A tyrosine on a helix of the target, an Hpt domain-containing protein from Butyrivibrio, lay against the CDR3 loop of the starting nanobody and offered both a ring to pack against and a hydrogen bond. All structures and binding outcomes described here were computed, not measured.

Target sequence: MDINKIISQIKEIEGTDIETALSYCADDEEIYVETVQDFIEDDRGSAVNEAFIQEDIDSYHINAHALKNLCYTIGLVPLGDKAKELDDAAKAGDFGYIKAHNDELMKAYTDTVSRLTAILNK

Starting nanobody: QVQLQESGGGLVQAGGSLRLSCAASGYLDDDAPFAWYRQAPGKEREFVAAIFIGDLTFYADSVKGRFTISRDNAKNTVYLQMNSLKPEDTAVYYCAAVDFEGPEGETYWGQGTQVTVSS

Modelled complex:
């Protein structure tokens, strides 16, 4: 695994803030890369979408909140912002907003996971 | 505003064990990232262990296999179990936590707890 190449390629993802994310990982690039691998394996976006399908707003809140925190932990700011937006809607009981925007979050999530998976499989 | 309070430090003989606690007051996410750091006299603060979302754990090489980080969300508390202690582990131990309200998390630090390992 070429850590320097992986970090360089993750930096190419628009809006990524690796510098802040590294500060959470004791400035250790190997810890950071392992955290990215855990993000992919956790597959939290699928749990968010399952909660959407079930129309379970409490479960949606729990999982969108976790997705937001996971994204910010590894510096995926645009995806984290989308997750936060929908988590805020879930906390407000606004399922109408969630219905209007869940597809947008899922597309962004799937694209991001696909990019990260390709980077880590080099 | 989150406040962190460490406890469990003290004097212990080499080979002994201690368990540190870091209790959070105020609101903090159930899976908020936590870390333990330590600072020995005359040295820079150094990373010891971290626990991330999904209970993913990391350890500094110097403590790997001897220290275990864990959390109890019901008590809003993170622990550091320190086994096989060495004089080199003597330091003030600090916990830190990150609260994500936006893309740049706010980091909170405890005041520290002294661990002294005698030979």
């Amino acid at each position: 695994m070429d850590i320097n190449k992986i970090i360089s390629q993750i930096k190419e993802i628009e809006g990524t803030d690796i510098e802040t994310a590294l500060s959470y990982c004791a400035d250790d690039e190997e810890i950071y890369v392992e955290t990215v691998q855990d993000f992919i394996e956790d597959d939290r976006g699928s749990a968010v979408n399952e909660a959407f399908i079930q129309e379970d707003i409490d479960s949606y809140h729990i999982n969108a909140h976790a997705l937001k925190n996971l994204c910010y932990t590894i510096g995926l700011v645009p995806l984290g912002d989308k997750a936060k937006e929908l988590d805020d809607a879930a906390k407000a009981g606004d399922f109408g907003y969630i219905k209007a925007h869940n597809d947008e979050l899922m597309k962004a999530y799937t694209d991001t996971v696909s990019r990260l998976t390709a980077i880590l499989n080099k | 505003q989150v406040q962190l309070q460490e406890s469990g430090g003290g004097l212990v003989q080499a080979g002994g064990s201690l368990r540190l606690s870091c209790a959070a007051s105020g609101y903090l996410d159930d899976d908020a990232p936590f870390a333990w750091y330590r600072q020995a006299p005359g040295k820079e603060r150094e990373f010891v262990a971290a626990i991330f979302i999904g209970d993913l754990t990391f350890y500094a090489d110097s403590v790997k296999g001897r220290f275990t980080i864990s959390r109890d969300n019901a008590k809003n508390t993170v622990y550091l179990q320190m086994n096989s202690l060495k004089p080199e582990d003597t330091a003030v131990y600090y916990c830190a936590a990150v609260d994500f309200e936006g893309p740049e998390g706010e980091t909170y630090w405890g005041q520290g707890t002294q661990v002294t390992v005698s030979s």

Numbering runs sequentially along each chain, without an antibody scheme, which makes that tyrosine target Y24. Each variant was built on and compared with the baseline, the best design up to that point.

## Variant 1: G105K

G105K put lysine in place of a CDR3 glycine whose backbone hydrogen-bonded to target Y24. With this substitution, the complex was predicted to be less stable. No reliable pose emerged, though the loop may have needed glycine's flexibility or small size. The starting design remained the baseline.

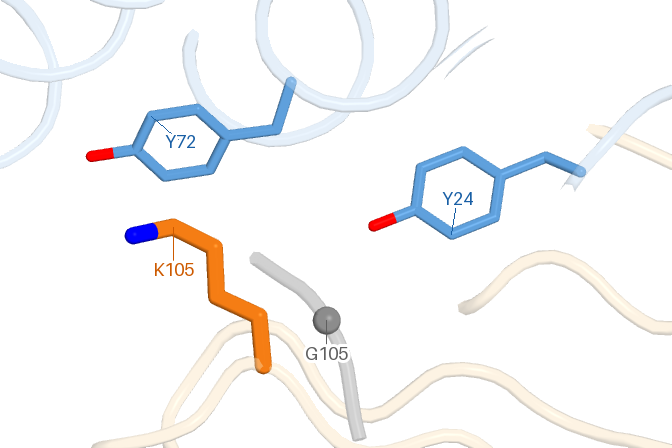
G105K beside target Y24 and Y72, with the old side chain gray, the new one orange and target residues blue. Throughout, dashed lines are the polar contacts of just the one model drawn; only those that persist from model to model count as bonds in the text.

## Variant 2: F100N

F100N replaced a CDR3 phenylalanine that packed against target Y24, N69, Y72 and T73 and hydrogen-bonded through its backbone to target K68. Put simply, the binder was expected to stick less tightly, and the substitution was dropped. Its placement was uncertain, but a small polar amide probably could not fill the ring's space.

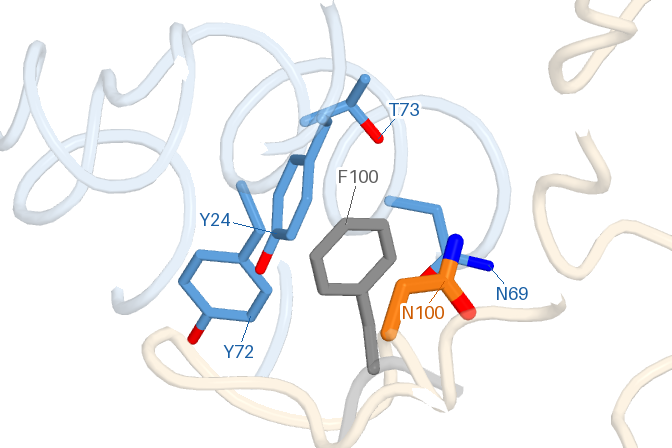
F100N with target Y24, N69, Y72 and T73.

## Variant 3: F100M, E101D, G105T

F100M and G105T changed the same CDR3 positions, while E101D shortened a glutamate that grazed target K84. Predicted affinity declined sharply, and the baseline stood. Without a dependable pose, the loss could not be assigned to any one substitution.

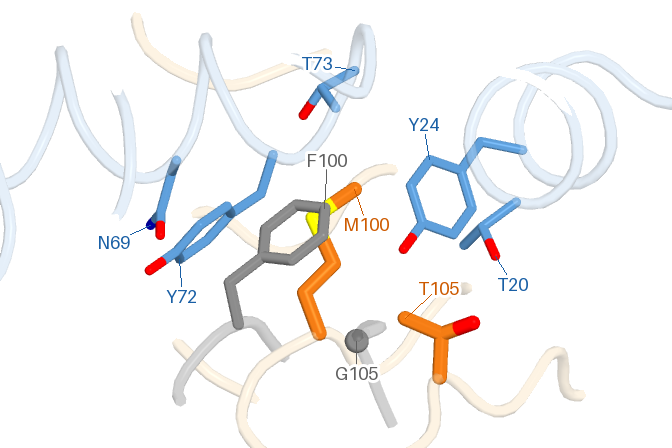
F100M and G105T with target T20, Y24, N69, Y72 and T73.

## Variant 4: D30S, F58N, G102T

D30S altered a CDR1 residue with no lasting contact, F58N removed a CDR2 ring from target I31 and E34, and G102T replaced a CDR3 glycine that brushed target Y72. The modelled complex was about as stable as before, and none was kept. Binder N58 only skimmed target I31, S30 and T102 added no contacts, and the backbone hydrogen bond to target Y24 passed from binder G105 to E104. The ring at 58 may have been dispensable, or its loss offset.

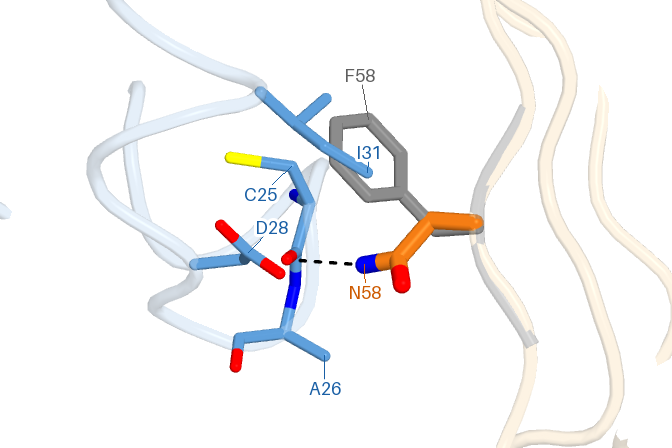
F58N with target C25, A26, D28 and I31, the old binder overlaid on the new pose.

## Variant 5: Y27F, F100W

Y27F took the hydroxyl from a CDR1 tyrosine lightly touching target H65, and F100W enlarged the ring lying against target Y24 and Y72. The pair was predicted to loosen binding and was discarded. The binder could not be placed with confidence; crowding by tryptophan was plausible, but Y27F might also have contributed.

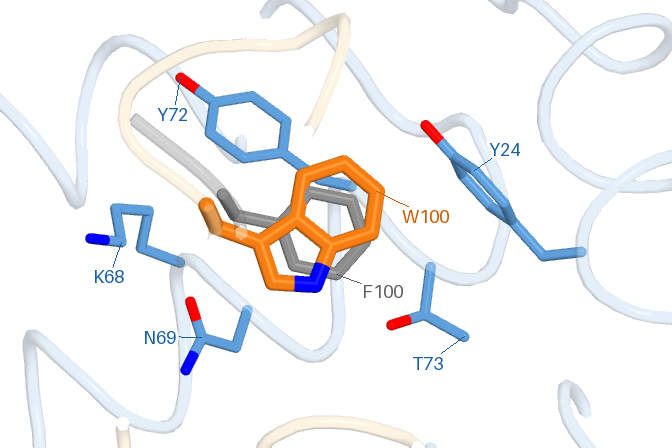
F100W with target Y24, K68, N69, Y72 and T73.

## Variant 6: L28T

L28T put a smaller, polar side chain at a CDR1 position with no persistent target contact. For this variant, computed affinity improved, and it became the baseline. Binder T28 also stayed off the target, but nearby D31 now packed against target A66, suggesting an indirect effect on loop shape.

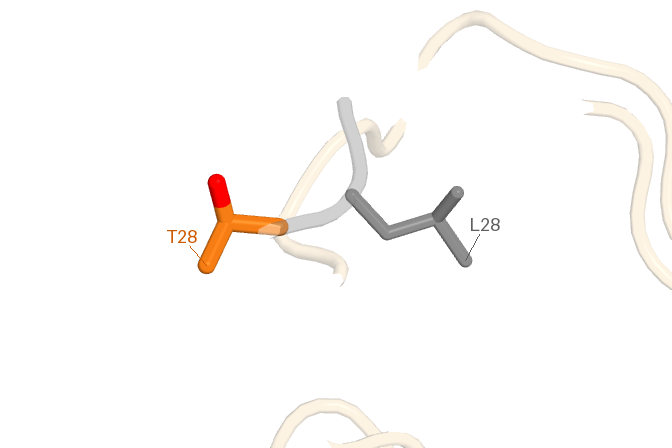
L28T, the old binder overlaid on the new pose, with no target residue near enough to draw.

## Variant 7: D29S, P33Q, E101Y

In CDR1, D29S replaced an aspartate hydrogen-bonded to target H65 and N69, and P33Q a proline resting on target T73; E101Y changed the CDR3 glutamate near target K84. With all three, the complex was predicted to be far less stable, so none was retained. No trustworthy pose was available to explain why.

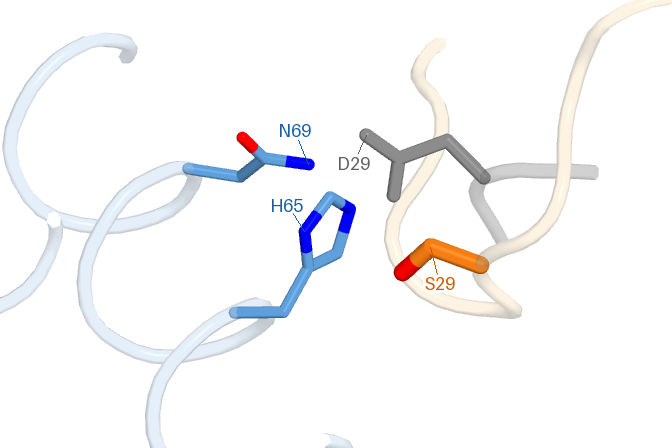
D29S with target H65 and N69, the variant overlaid on the earlier pose.

## Variant 8: F100P

F100P exchanged the CDR3 phenylalanine, with its ring packing and backbone bond to target K68, for proline. In short, the binder was expected to stick much less tightly, and the baseline was unchanged. The pose was unresolved, but proline lacks both an aromatic ring and a backbone NH, and may also have distorted the loop.

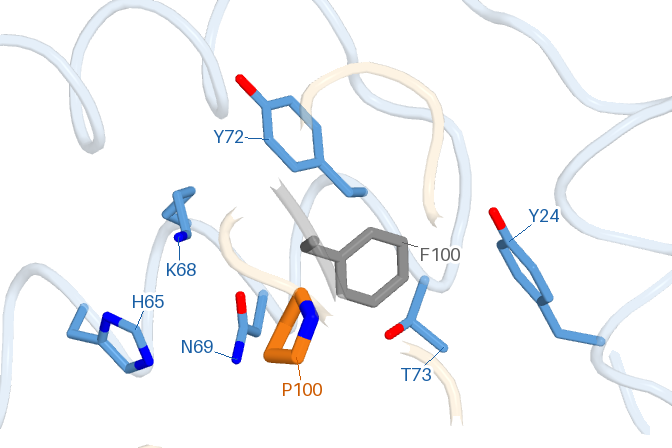
F100P with target Y24, H65, K68, N69, Y72 and T73, the variant overlaid on the earlier pose.

## Variant 9: D31V, P33N, T107W

D31V replaced the CDR1 aspartate lying against target A66 and N69, P33N the proline on target T73, and T107W a CDR3 threonine without a steady partner. Predicted affinity improved, and all three entered the baseline.

Binder N33 hydrogen-bonded to target T73, and binder W107 packed against target Y24. Binder A32 and I53 gained packing on target N69, while binder V31 disengaged and D29 lost its hydrogen bonds. The new polar and aromatic contacts probably outweighed those losses, though no substitution was tested alone.

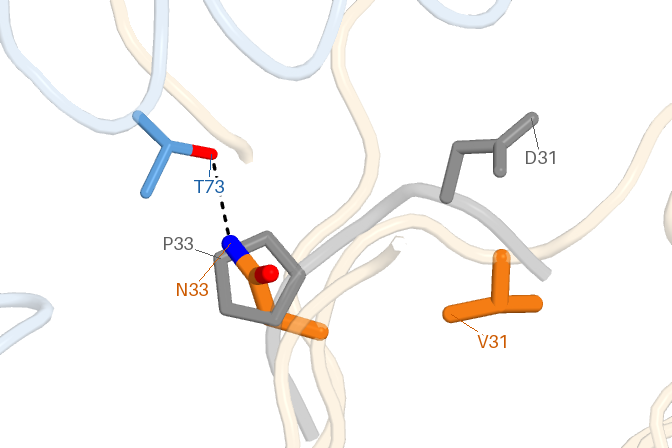
D31V and P33N with target T73, the old binder overlaid on the new pose.

## Variant 10: G102T, E104V

In CDR3, G102T changed the glycine brushing target Y72, and E104V removed a negative charge close to target D17. With both, the modelled complex was more stable, and they were carried forward. Binder T102 still only brushed target Y72, while binder V104 lightly touched target D17, T20 and Y24.

Elsewhere, binder D30 gained a salt bridge to target K68, binder D29 traded packing on target H65 for a backbone hydrogen bond, and binder I53 left target N69. Relief of charge repulsion was a likely reason for the gain, but E104V was not isolated.

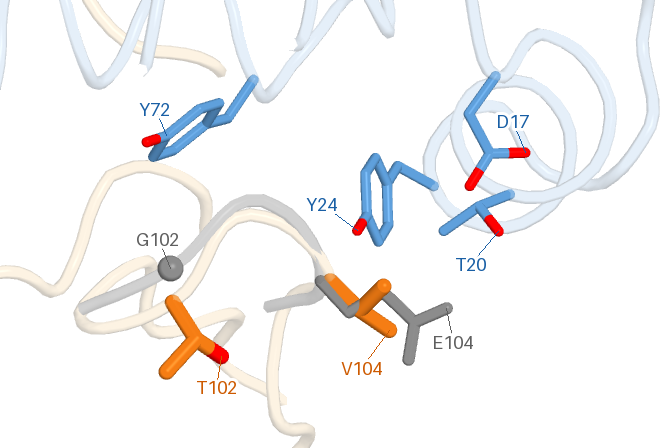
E104V and G102T with target D17, T20, Y24 and Y72.

## Variant 11: F52N, E101D

F52N replaced a CDR2 ring packed against target Y24, C25, T35 and T73, and E101D shortened the glutamate grazing target K84. The binder was predicted to hold less tightly, and both were dropped. Binder N52 only skimmed target T35 and L70, although binder I53 regained target N69. Since binder D101 kept the same faint contact, lost aromatic packing seemed the likelier cause.

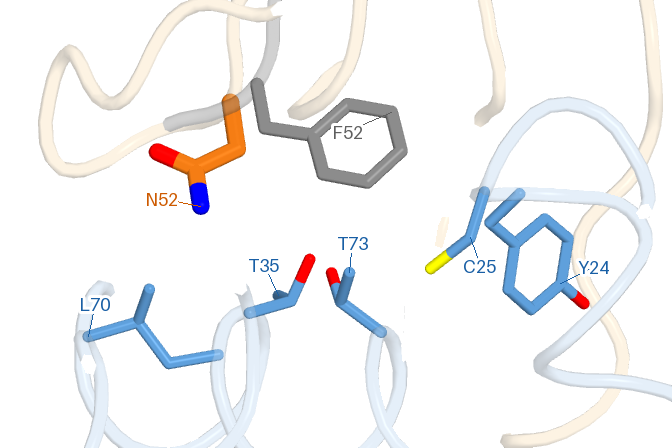
F52N with target Y24, C25, T35, L70 and T73.

## Variant 12: N33R

N33R put arginine where a CDR1 asparagine hydrogen-bonded to target T73. Computed affinity declined steeply, so asparagine stayed. The arginine instead reached target Y24, packing against it and bonding to its backbone. A long, charged side chain probably fitted poorly where the compact proline and asparagine had been accommodated.

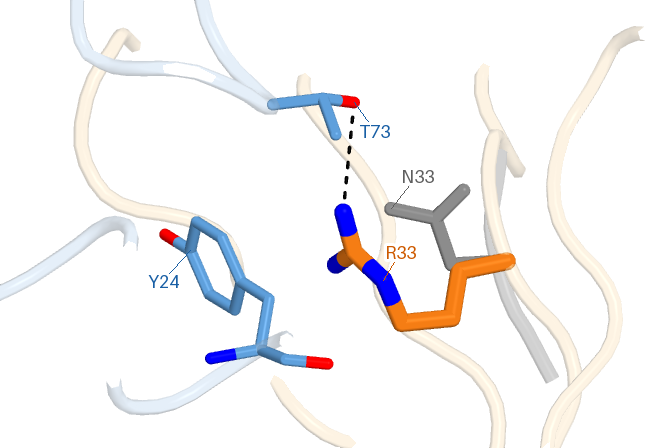
N33R with target Y24 and T73.

## Variant 13: G54T

G54T added a side chain at a CDR2 position with no consistent target contact. Once the binder acquired it, the complex was predicted to be more stable, making this the baseline. Binder T54 hydrogen-bonded to target D38 and packed against target D42 and L70, although binder F52 lost contact with target Y24. Threonine's hydroxyl and methyl groups apparently suited this partly acidic, partly nonpolar patch.

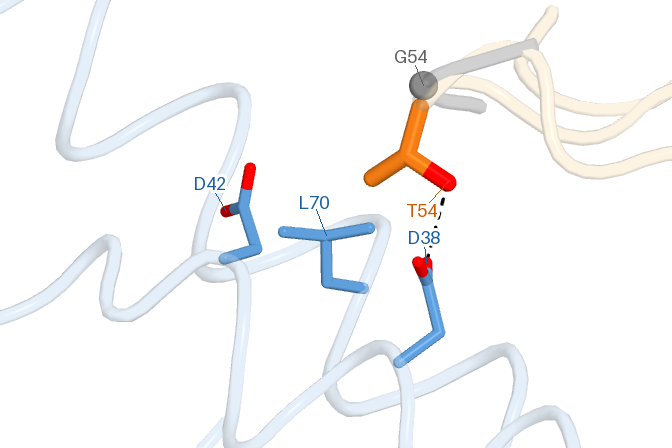
G54T with target D38, D42 and L70.

## Variant 14: N33P, T54G, F58H

N33P and T54G reverted the residues bonded to target T73 and D38, while F58H changed the ring on target I31 and E34. Put simply, the binder was expected to stick far less tightly, and the set was rejected. Binder H58 kept the ring's partners, but P33 only packed on target T73, binder G54 lost its contacts, and binder A32 left target N69. Undoing G54T probably explained at least part of the decline.

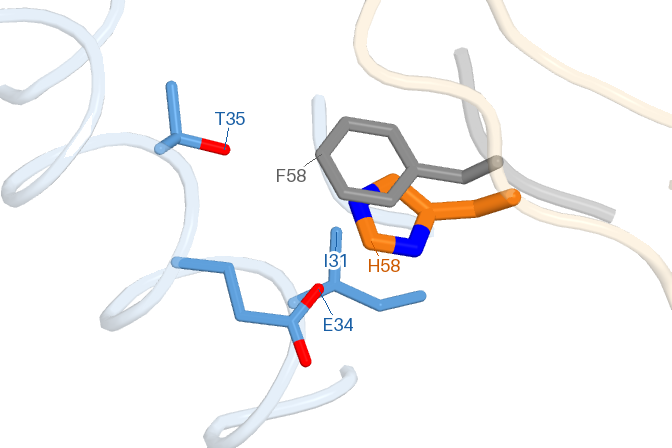
F58H with target I31, E34 and T35.

## Variant 15: D29L, L56R

D29L replaced the CDR1 aspartate whose backbone bonded to target H65, and L56R a CDR2 leucine resting on target T35 and D38. Predicted affinity declined, and neither was kept.

Binder R56 formed salt bridges with target E34 and D38, but binder T54 lost its bond to that aspartate. Binder L29 disengaged, and binder D30 and A32 lost their links to target K68 and N69. Binder Y27 gained a bond to target H65, and binder V31 packed on target H65 and A66. The new contacts apparently did not repay those displaced.

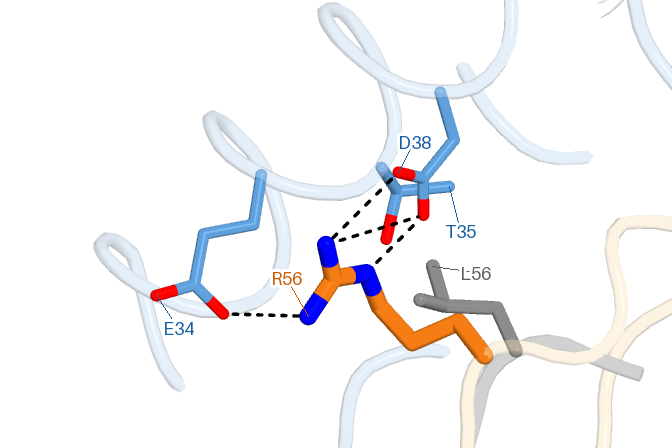
L56R with target E34, T35 and D38.

## Variant 16: D55G

D55G removed a CDR2 side chain with no regular target partner. The modelled complex was about as stable as before, and the baseline kept aspartate. Glycine made no lasting contact either, suggesting that this side chain contributed little.

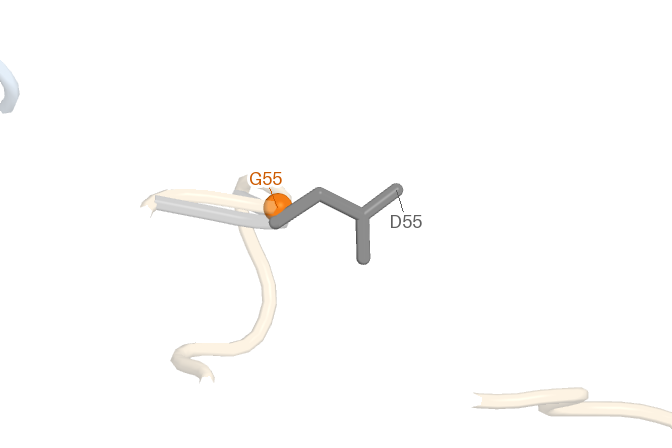
D55G, with no target residue near enough to draw.

## Variant 17: L56S, F100W

L56S shrank the CDR2 leucine on target T35 and D38, and F100W enlarged the CDR3 ring against target Y24, N69, Y72 and T73. The binder was predicted to stick much less tightly, and both were dropped. Binder W100 kept phenylalanine's contacts, while binder S56 gave up leucine's packing and bonded to target D38 in place of binder T54. The CDR2 changes may have been costly, but tryptophan, also present in variant 5, could not be cleared.

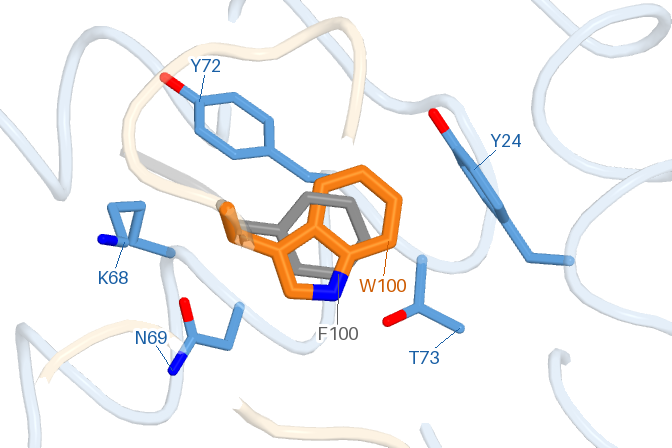
F100W with target Y24, K68, N69, Y72 and T73.

## The resulting design

The best design was variant 13, carrying L28T, D31V, P33N, G54T, G102T, E104V and T107W. It was predicted to bind far better than the starting nanobody, with a confidently modelled interface.

Final sequence: QVQLQESGGGLVQAGGSLRLSCAASGYTDDVANFAWYRQAPGKEREFVAAIFITDLTFYADSVKGRFTISRDNAKNTVYLQMNSLKPEDTAVYYCAAVDFETPVGEWYWGQGTQVTVSS

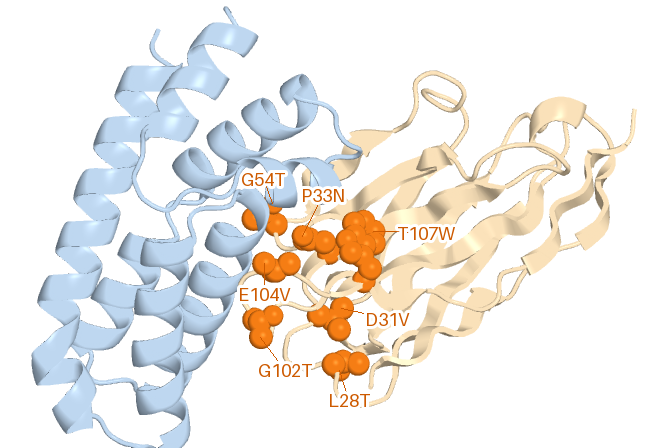
The final complex, with the target pale blue, the binder pale orange and side chains that differ from the start as orange spheres.

## What the target favored

The predictions favored aromatic packing around target Y24, Y72 and T73. Binder F100 had the clearest support, since every variant replacing it fared worse. Phenylalanine at binder position 52, tryptophan at 107 and an uncharged residue at 104, near target D17, were also favored, though only on evidence from combined substitutions. Around this core, the models preferred compact hydrogen-bonding side chains: binder N33 facing target T73, and binder T54 facing target D38, with the binder's nonpolar L56 alongside.

The predictions argued against lysine in place of binder G105, arginine at 33, and proline or asparagine at 100. They also disfavored combinations that cost binder T54 its bond to target D38, even when these added salt bridges.